# Side-chain replacements in an antibody against a RelE/ParE family toxin

Our target is a type II toxin-antitoxin system RelE/ParE family toxin from Campylobacterales: MVWNVEFVNEKAKSEFVELPQELLARGTRIIELLERKGNAVGEPHTKNIGDGLFEIRIKASNRIARSIYCYEVNKRIIVLLTFIKKSNKIPKNMLDLAKIKGF

Our starting binder is an antibody Fv: VH: QVQLQQSGPRLVRPSQTLSLTCAISGDSVSNEAYGWSWIRQSPSRGLEWLGRTFADDSDFNKYAVSVESRITVNPDTSRNQFTLQLNSVTPEDTALYYCARADYPGVTRDLFEYWGQGTLVTVSS VL: QSALTQPASVSGSPGQSITISCTGTSSNIGGYDDIHWYQQHPDKAPKVLLYEVSKRPSGVSSRFSGSKSGNTASLTISGLQAEDQADYHCQSRTSSSPAVFGGGTKLTVL

Predicted structure:
């Protein structure tokens, strides 16, 4: 069972690849897990956040990042944006942006 | 400076378990940025990746399909090393075995930046 | 045997350029940019030459360059020198394997 993980645009890709090294390495491992298992991954690595959106939970050292993604047809996973988390909640502006990109 | 130092037997009989150790200096096996792999080399098959482990989460471990029923790669944080166990060996497992650190720069995956010195293991028939 | 096909040997004279090919399929080289090249001198472990098709680590000479077209990756060595005499290995990946290697190419500098 093989899933294809893509970035919606170059900005989404840049946000991910510009993560600090320890977060980037962890995020890359979770993407590989998604490539193999897709929607079977679940917590602690991914979570459904509603409205067709999901998050990759990237935790390394004392820092946390999130990548927001959605599912498309033909086993495609589309990463919409990535940010370093400063609070327990996804900022509303990031959530709104993810909803726009997911269309 | 990162160095990988291998140890283990050079002769193993068929049906036995091949066990090798890779000791790490200049880095930690628990470093979250890296994976730890075993790769072997033989004249007939060239370089062959066998498997990798991550000390912080075994969910990310992966093994080559050709050996997945017989292989285990385990980190040992207390000794700062990782090991290879390959069960039920045959003469086809005769090879030069390397341990390696797997690097993930940017979106690049499984780049083997540091290698051990190699251990030639003969499985005698 | 090997997932990726390399010529068993190539040769060149000092100062010449040579190219080593690594041919796979759309399921490996054609589908992924995780393509790495290693140089291996006798009795030594492999050493990274290029990664991600064409990226060169610090300390690797600009005489080494890489490219990919379709299902074939290429390593080009310009200005051949005696120390370039070694084995060269290409690496790709598949959907099911993080690393697959070519059979290796022995380069002889005449």
């Amino acid at each position: 069972m093989v899933w294809n993980v893509e970035f919606v645009n170059e900005k989404a890709k840049s946000e991910f690849v510009e993560l600090p090294q320890e977060l980037l390495a962890r995020g890359t491992r979770i993407i590989e897990l998604l490539e193999r298992k897709g929607n079977a991954v679940g917590e602690p690595h991914t979570k459904n956040i509603g409205d067709g959106l999901f998050e990759i939970r990237i935790k390394a050292s004392n820092r946390i990042a999130r990548s927001i993604y959605c599912y498309e047809v033909n086993k495609r996973i589309i990463v919409l944006l990535t940010f370093i988390k400063k609070s327990n909640k996804i900022p509303k502006n990031m959530l709104d942006l993810a909803k726009i990109k997911g269309f | 400076q990162v160095q990988l130092q291998q140890s283990g037997p050079r002769l193993v009989r068929p049906s036995q378990t091949l066990s090798l150790t890779c000791a790490i200096s200049g880095d930690s096996v628990s470093n979250e940025a890296y994976g730890w792999s075993w790769i072997r080399q033989s004249p007939s098959r060239g370089l062959e990746w066998l498997g990798r482990t991550f000390a912080d989460d075994s969910d990310f471990n992966k093994y080559a399909v050709s050996v997945e029923s017989r292989i285990t790669v385990n980190p040992d944080t207390s000794r700062n090393q990782f090991t290879l166990q390959l069960n039920s060996v045959t003469p086809e497992d005769t090879a030069l075995y390397y341990c390696a650190r797997a690097d993930y720069p940017g979106v690049t995956r499984d780049l083997f930046e540091y290698w051990g010195q190699g251990t030639l293991v003969t499985v005698s028939s | 045997q090997s997932a990726l096909t390399q010529p068993a040997s190539v040769s060149g004279s000092p100062g010449q350029s040579i190219t080593i090919s690594c041919t796979g399929t759309s399921s490996n080289i054609g589908g992924y940019d995780d393509i790495h090249w290693y140089q291996q001198h006798p009795d030594k472990a492999p050493k990274v030459l290029l990664y991600e098709v064409s990226k060169r680590p610090s300390g690797v000479s600009s005489r080494f360059s890489g490219s990919k077209s379709g299902n074939t990756a290429s390593l080009t060595i310009s200005g051949l020198q005696a120390e370039d005499q070694a084995d060269y290995h290409c690496q790709s990946r598949t959907s099911s394997s993080p690393a697959v290697f070519g059979g290796g190419t022995k380069l002889t500098v005449l």

The site is largely helical, centered on target residues Gln21 to Lys37, with His45, Ala60 and Ser61 alongside. Here the toxin mixes positive Arg26, Arg29, Arg36 and Lys37 with negative Glu32 and Glu35 and hydrophobic Ile30 and Leu33. The antibody meets it mainly with heavy-chain loops.

Every structure and outcome we discuss is computed rather than measured. Numbering is sequential along each chain, and we compare each variant with the parent sequence, meaning the best design so far.

## Heavy-chain Phe54Arg

Consider Phe54Arg, which is predicted to worsen binding greatly. In the parent, this CDR-H2 ring lies against target Arg29; with arginine, the antibody has no reliable placement. Putting a positive charge beside another probably turns useful packing into repulsion.

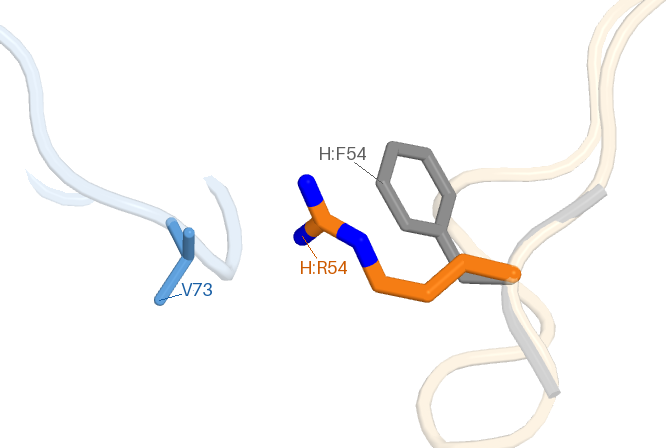
Heavy-chain Phe54Arg, with the old binder overlaid on the new pose, shows the old side chain in gray, the new in orange and target Val73 in blue. In every panel, a dashed line is a polar contact in that particular model; some don't hold up in repeat predictions, and the text doesn't count them.

## Heavy-chain Glu32Ile

With Glu32Ile in place in CDR-H1, the binder appears to match the parent's predicted affinity. Isoleucine keeps the backbone hydrogen bond to target Arg29 and the contact with Ala60. It loses the hydrogen bond to the target's Ser61 backbone but meets Glu22, which may compensate. We keep glutamate.

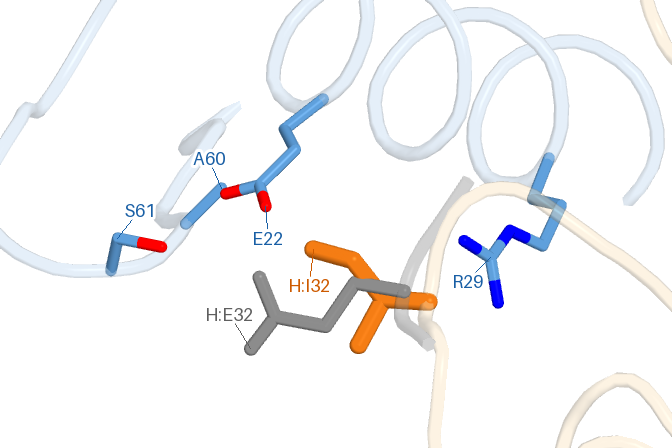
Heavy-chain Glu32Ile is shown with target Glu22, Arg29, Ala60 and Ser61.

## Heavy-chain Arg52Gly

Through Arg52Gly we modify CDR-H2, and predicted affinity holds about steady. The salt bridge to target Glu32 disappears, but so does an unfavorable approach to target Arg36, and heavy-chain Phe54 gains packing against target Ala25 and Arg26. Gains and losses may roughly cancel, and the parent stays.

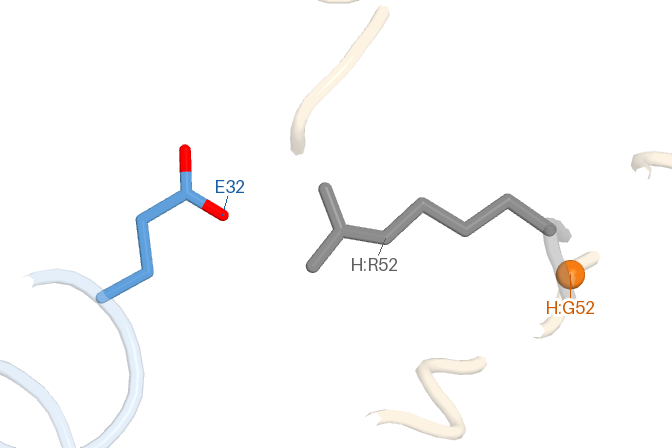
Heavy-chain Arg52Gly is shown with target Glu32.

## Heavy-chain Phe60Met

The modelled interface after Phe60Met is plausibly less stable. This CDR-H2 phenylalanine nestles among target Arg26, Arg29, Ile30, Leu33 and His45, and methionine loses touch with Arg26 and His45. A flexible chain, although hydrophobic, seems to fill this space less well than a broad ring.

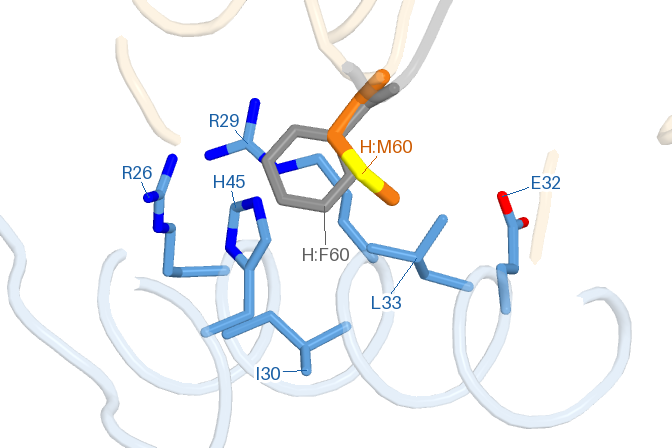
Heavy-chain Phe60Met is shown with target Arg26, Arg29, Ile30, Leu33 and His45.

## Heavy-chain Asp59Glu

According to the prediction, the Asp59Glu variant binds better than the parent sequence. Aspartate at this CDR-H2 position hydrogen-bonds to target His45. Glutamate keeps that bond and adds packing against target Leu33, a backbone hydrogen bond to Arg36 and a salt bridge with Lys37.

The charge is unchanged, so the likely benefit is the reach of an extra methylene group. That apparently outweighs the loss of salt bridges from heavy-chain Asp57 to target Arg26 and from light-chain Arg93 to target Glu32. We carry Asp59Glu forward.

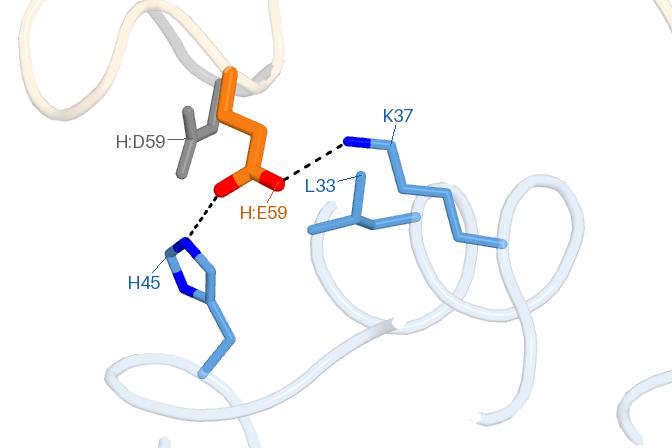
Heavy-chain Asp59Glu is shown with target Leu33, Lys37 and His45.

## Heavy-chain Phe60Gly

Consider Phe60Gly, which sharply worsens predicted binding. Glycine removes the whole side chain that covers target Ile30, Leu33 and their neighbors, and no dependable bound arrangement emerges. Lost packing and a looser loop could both contribute.

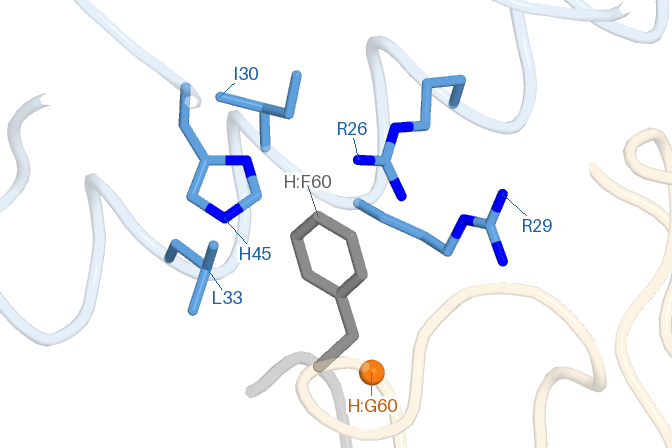
Heavy-chain Phe60Gly is shown with target Arg26, Arg29, Ile30, Leu33 and His45.

## Heavy-chain Arg109Gln

With Arg109Gln in place, the binder is expected to roughly match the parent. This CDR-H3 arginine rests against target Thr28 and pairs with Glu35, whereas glutamine makes no lasting contact. New packing elsewhere, including heavy-chain Phe54 against target Ala25, may offset the loss, or the salt bridge may be worth little. We retain arginine.

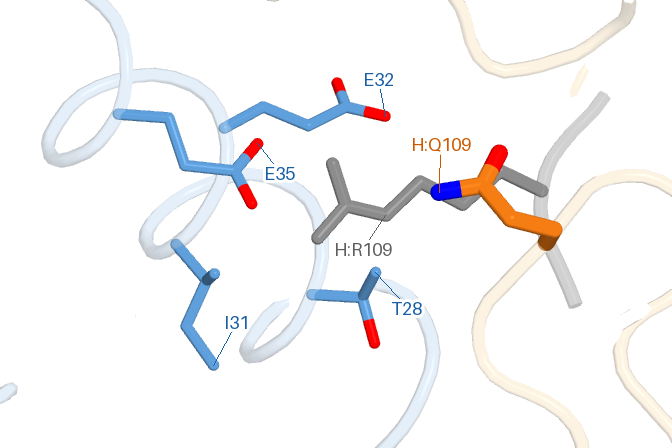
Heavy-chain Arg109Gln is shown with target Thr28, Ile31, Glu32 and Glu35.

## Heavy-chain Phe60Ser

Through Phe60Ser we modify CDR-H2, and computed affinity falls steeply. The resulting complex is too uncertain for us to read its contacts. Small, polar serine is presumably a poor partner for target Ile30 and Leu33, which the parent's ring covers.

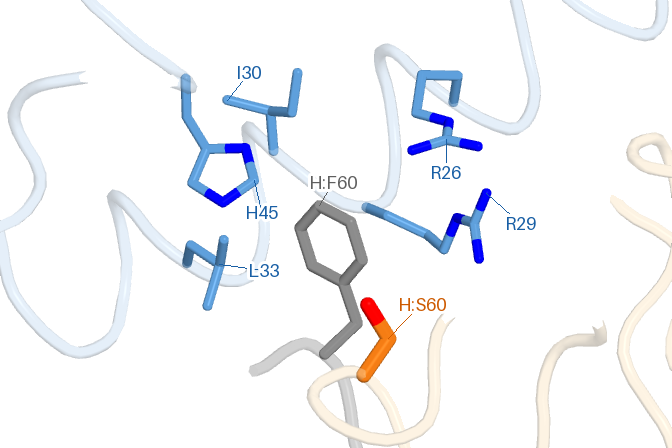
Heavy-chain Phe60Ser is shown with target Arg26, Arg29, Ile30, Leu33 and His45.

## Heavy-chain Glu32Ile, revisited

The modelled interface after Glu32Ile, now on the parent carrying Asp59Glu, is plausibly less stable. Why does this differ from the earlier tie? Here heavy-chain Glu32 already touches target Glu22 and has additional hydrogen bonding to Ser61. Isoleucine gives up the Ser61 bonds without adding packing of its own, so the same replacement seems to cost more in this background.

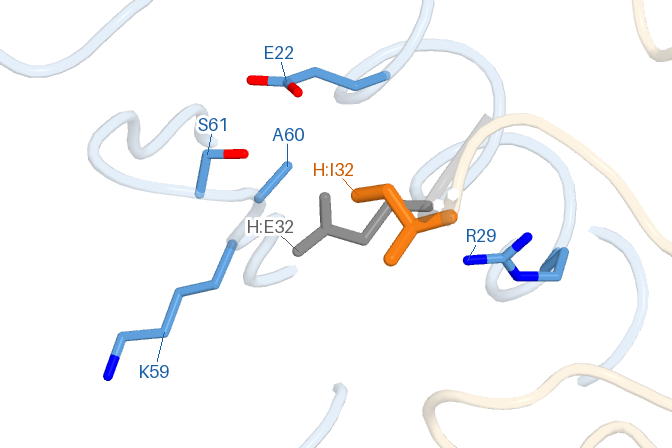
Heavy-chain Glu32Ile is shown with target Glu22, Arg29, Lys59, Ala60 and Ser61.

## Heavy-chain Ala33Lys

According to the prediction, the Ala33Lys variant binds worse than the parent. This CDR-H1 alanine fits against target Gln21 and Glu22. Lysine keeps only the Glu22 contact and forms no salt bridge despite the opposite charges, suggesting that a compact side chain fits better.

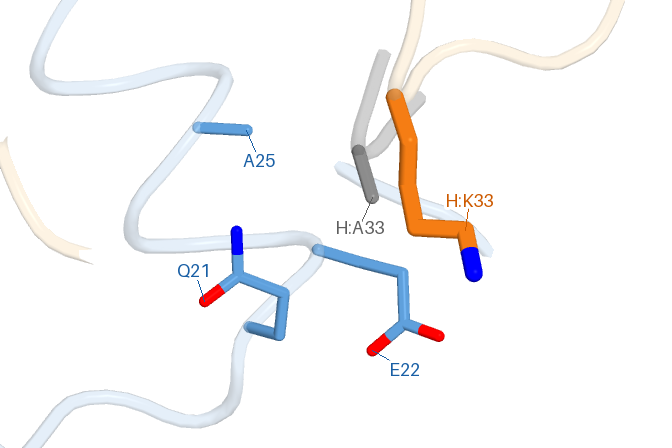
Heavy-chain Ala33Lys is shown with target Gln21, Glu22 and Ala25.

## Heavy-chain Tyr34Glu

Consider Tyr34Glu, which is predicted to weaken binding severely. The CDR-H1 tyrosine hydrogen-bonds to target Gln21, while glutamate finds no consistent partner. Salt bridges regained elsewhere do not rescue the variant. The ring may also support the surrounding loops, since the lost bond alone hardly explains so large a drop.

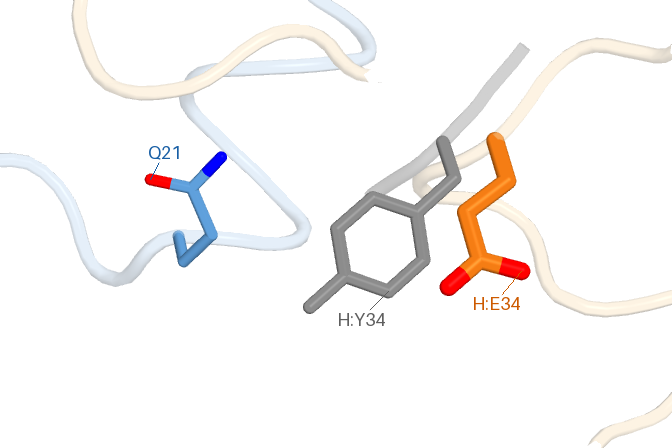
Heavy-chain Tyr34Glu is shown with target Gln21.

## Heavy-chain Tyr104Glu

With Tyr104Glu in place, the binder is expected to underperform the parent by a wide margin. This CDR-H3 tyrosine only grazes target Leu24, Ala25 and Thr28, yet the variant has no convincing docked position. Glutamate may be costly to shield from water, or may be repelled by target Glu32.

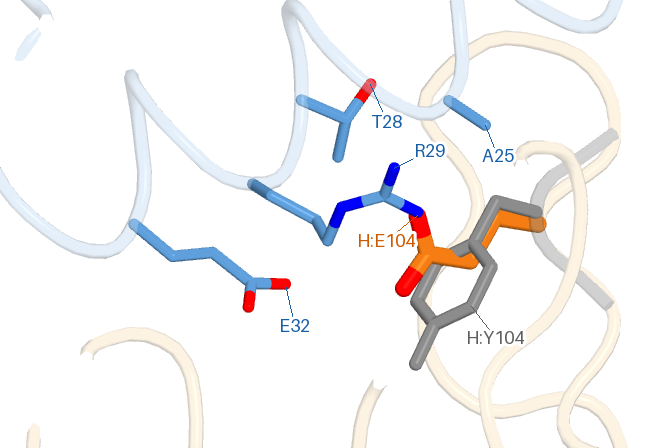
Heavy-chain Tyr104Glu is shown with target Ala25, Thr28, Arg29 and Glu32.

## Heavy-chain Phe54Ala

Through Phe54Ala we modify CDR-H2, and predicted affinity falls. Alanine still touches target Arg29, but offers less surface. Nearby, heavy-chain Glu32 trades its bonds to target Ser61 for salt bridges with Arg26 and Arg29, and heavy-chain Asp56 loses target Arg26. Together with the arginine variant, this suggests that a broad, uncharged face suits the position.

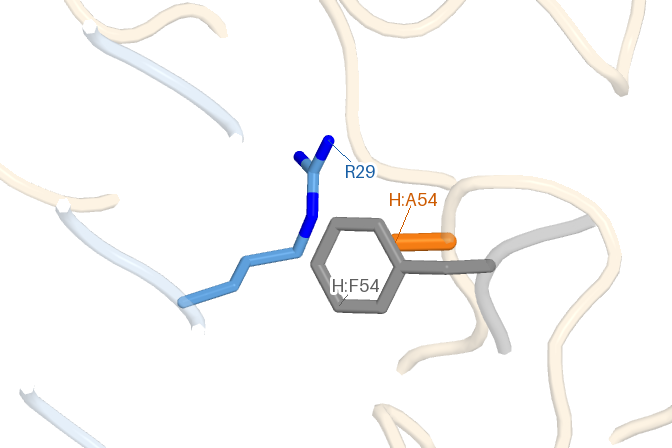
Heavy-chain Phe54Ala is shown with target Arg29.

## Heavy-chain Tyr104Ala

The modelled interface after Tyr104Ala is plausibly less stable. Alanine maintains none of tyrosine's light contacts with the target helix. The penalty is smaller than with glutamate, so we can infer that losing the ring costs something and adding negative charge costs more.

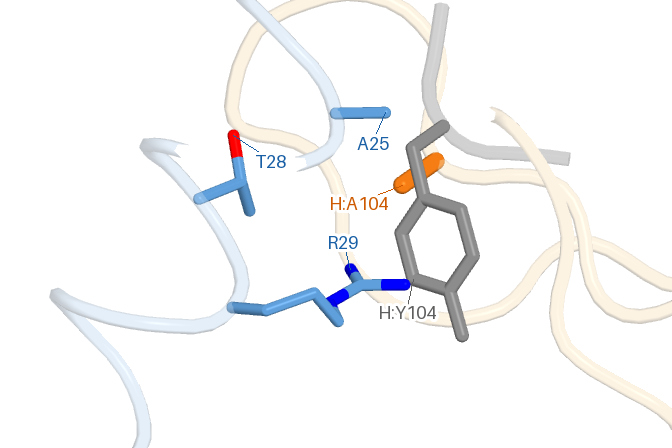
Heavy-chain Tyr104Ala is shown with target Ala25, Thr28 and Arg29.

## Heavy-chain Val107Gly

According to the prediction, the Val107Gly variant binds better than the parent sequence. This CDR-H3 valine only brushes target Val17, and glycine just skims Leu24 and Thr28. Elsewhere, heavy-chain Lys62 and Arg109 lose their packing against target Arg36 and Thr28, respectively.

The contacts do not explain the gain. Perhaps glycine permits a loop shape that branched valine resists. We carry Val107Gly forward.

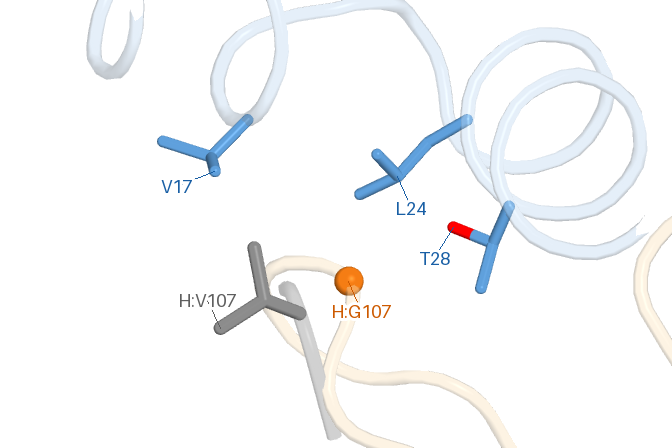
Heavy-chain Val107Gly is shown with target Val17, Leu24 and Thr28.

## Heavy-chain Phe60Val

Consider Phe60Val, which greatly worsens predicted binding. Valine still meets target Arg29 and Leu33 but no longer reaches Ile30 or His45, and heavy-chain Asp56 loses its salt bridge to target Arg29. Hydrophobicity alone seems insufficient: among the replacements here, the longer methionine suffers least, which points to size and reach.

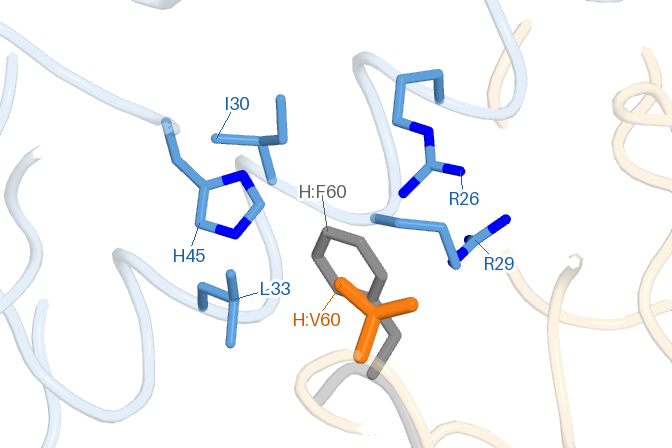
Heavy-chain Phe60Val is shown with target Arg26, Arg29, Ile30, Leu33 and His45.

## Heavy-chain Asp56Trp

With Asp56Trp in place, the binder is predicted to underperform the parent. This CDR-H2 aspartate forms salt bridges with target Arg26 and Arg29, while tryptophan simply leans on Arg26. Heavy-chain Asp57 picks up target Arg26, but heavy-chain Glu59 loses target Leu33 and Lys37. Bulk apparently cannot substitute for a well-placed negative charge.

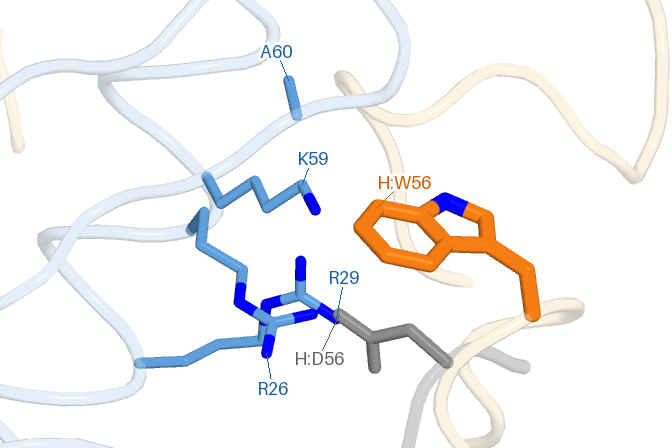
Heavy-chain Asp56Trp is shown with target Arg26, Arg29, Lys59 and Ala60.

## Heavy-chain Asp59Glu + Val107Gly

The best design in our series combines Asp59Glu + Val107Gly. It is predicted to bind far better than the starting antibody, and its interface is modelled with confidence.

Here is its sequence: VH: QVQLQQSGPRLVRPSQTLSLTCAISGDSVSNEAYGWSWIRQSPSRGLEWLGRTFADDSEFNKYAVSVESRITVNPDTSRNQFTLQLNSVTPEDTALYYCARADYPGGTRDLFEYWGQGTLVTVSS VL: QSALTQPASVSGSPGQSITISCTGTSSNIGGYDDIHWYQQHPDKAPKVLLYEVSKRPSGVSSRFSGSKSGNTASLTISGLQAEDQADYHCQSRTSSSPAVFGGGTKLTVL

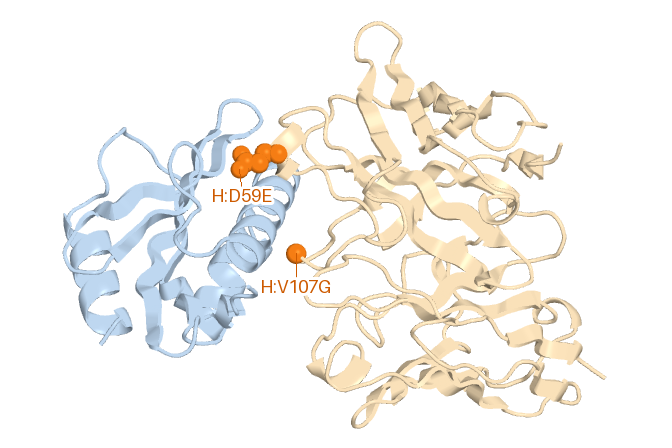
The whole complex shows the target in pale blue and the binder in pale orange, with heavy-chain Asp59Glu + Val107Gly as orange spheres.

So what does this target want? The predictions favor aromatic packing flanked by acidic side chains in CDR-H2. Heavy-chain Phe60 covers the patch around target Ile30 and Leu33, and heavy-chain Phe54 lies against target Arg29. Heavy-chain Asp56 pairs with target Arg26 and Arg29, while heavy-chain position 59 benefits from glutamate, long enough to reach target Lys37.

In the other heavy-chain loops, the predictions favor Tyr34 for its bond to target Gln21, a compact Ala33, the ring of Tyr104 and glycine at 107. Once Glu59 is present, they also prefer heavy-chain Glu32, bonded to target Ser61. Heavy-chain Arg52 and Arg109 each tolerate the replacement tried, despite their salt bridges.

What they disfavor on the heavy chain is shrinking the rings at 54, 60 or 104, putting positive charge at 33 or 54, putting negative charge at 34 or 104, and trading the acid at 56 for bulk.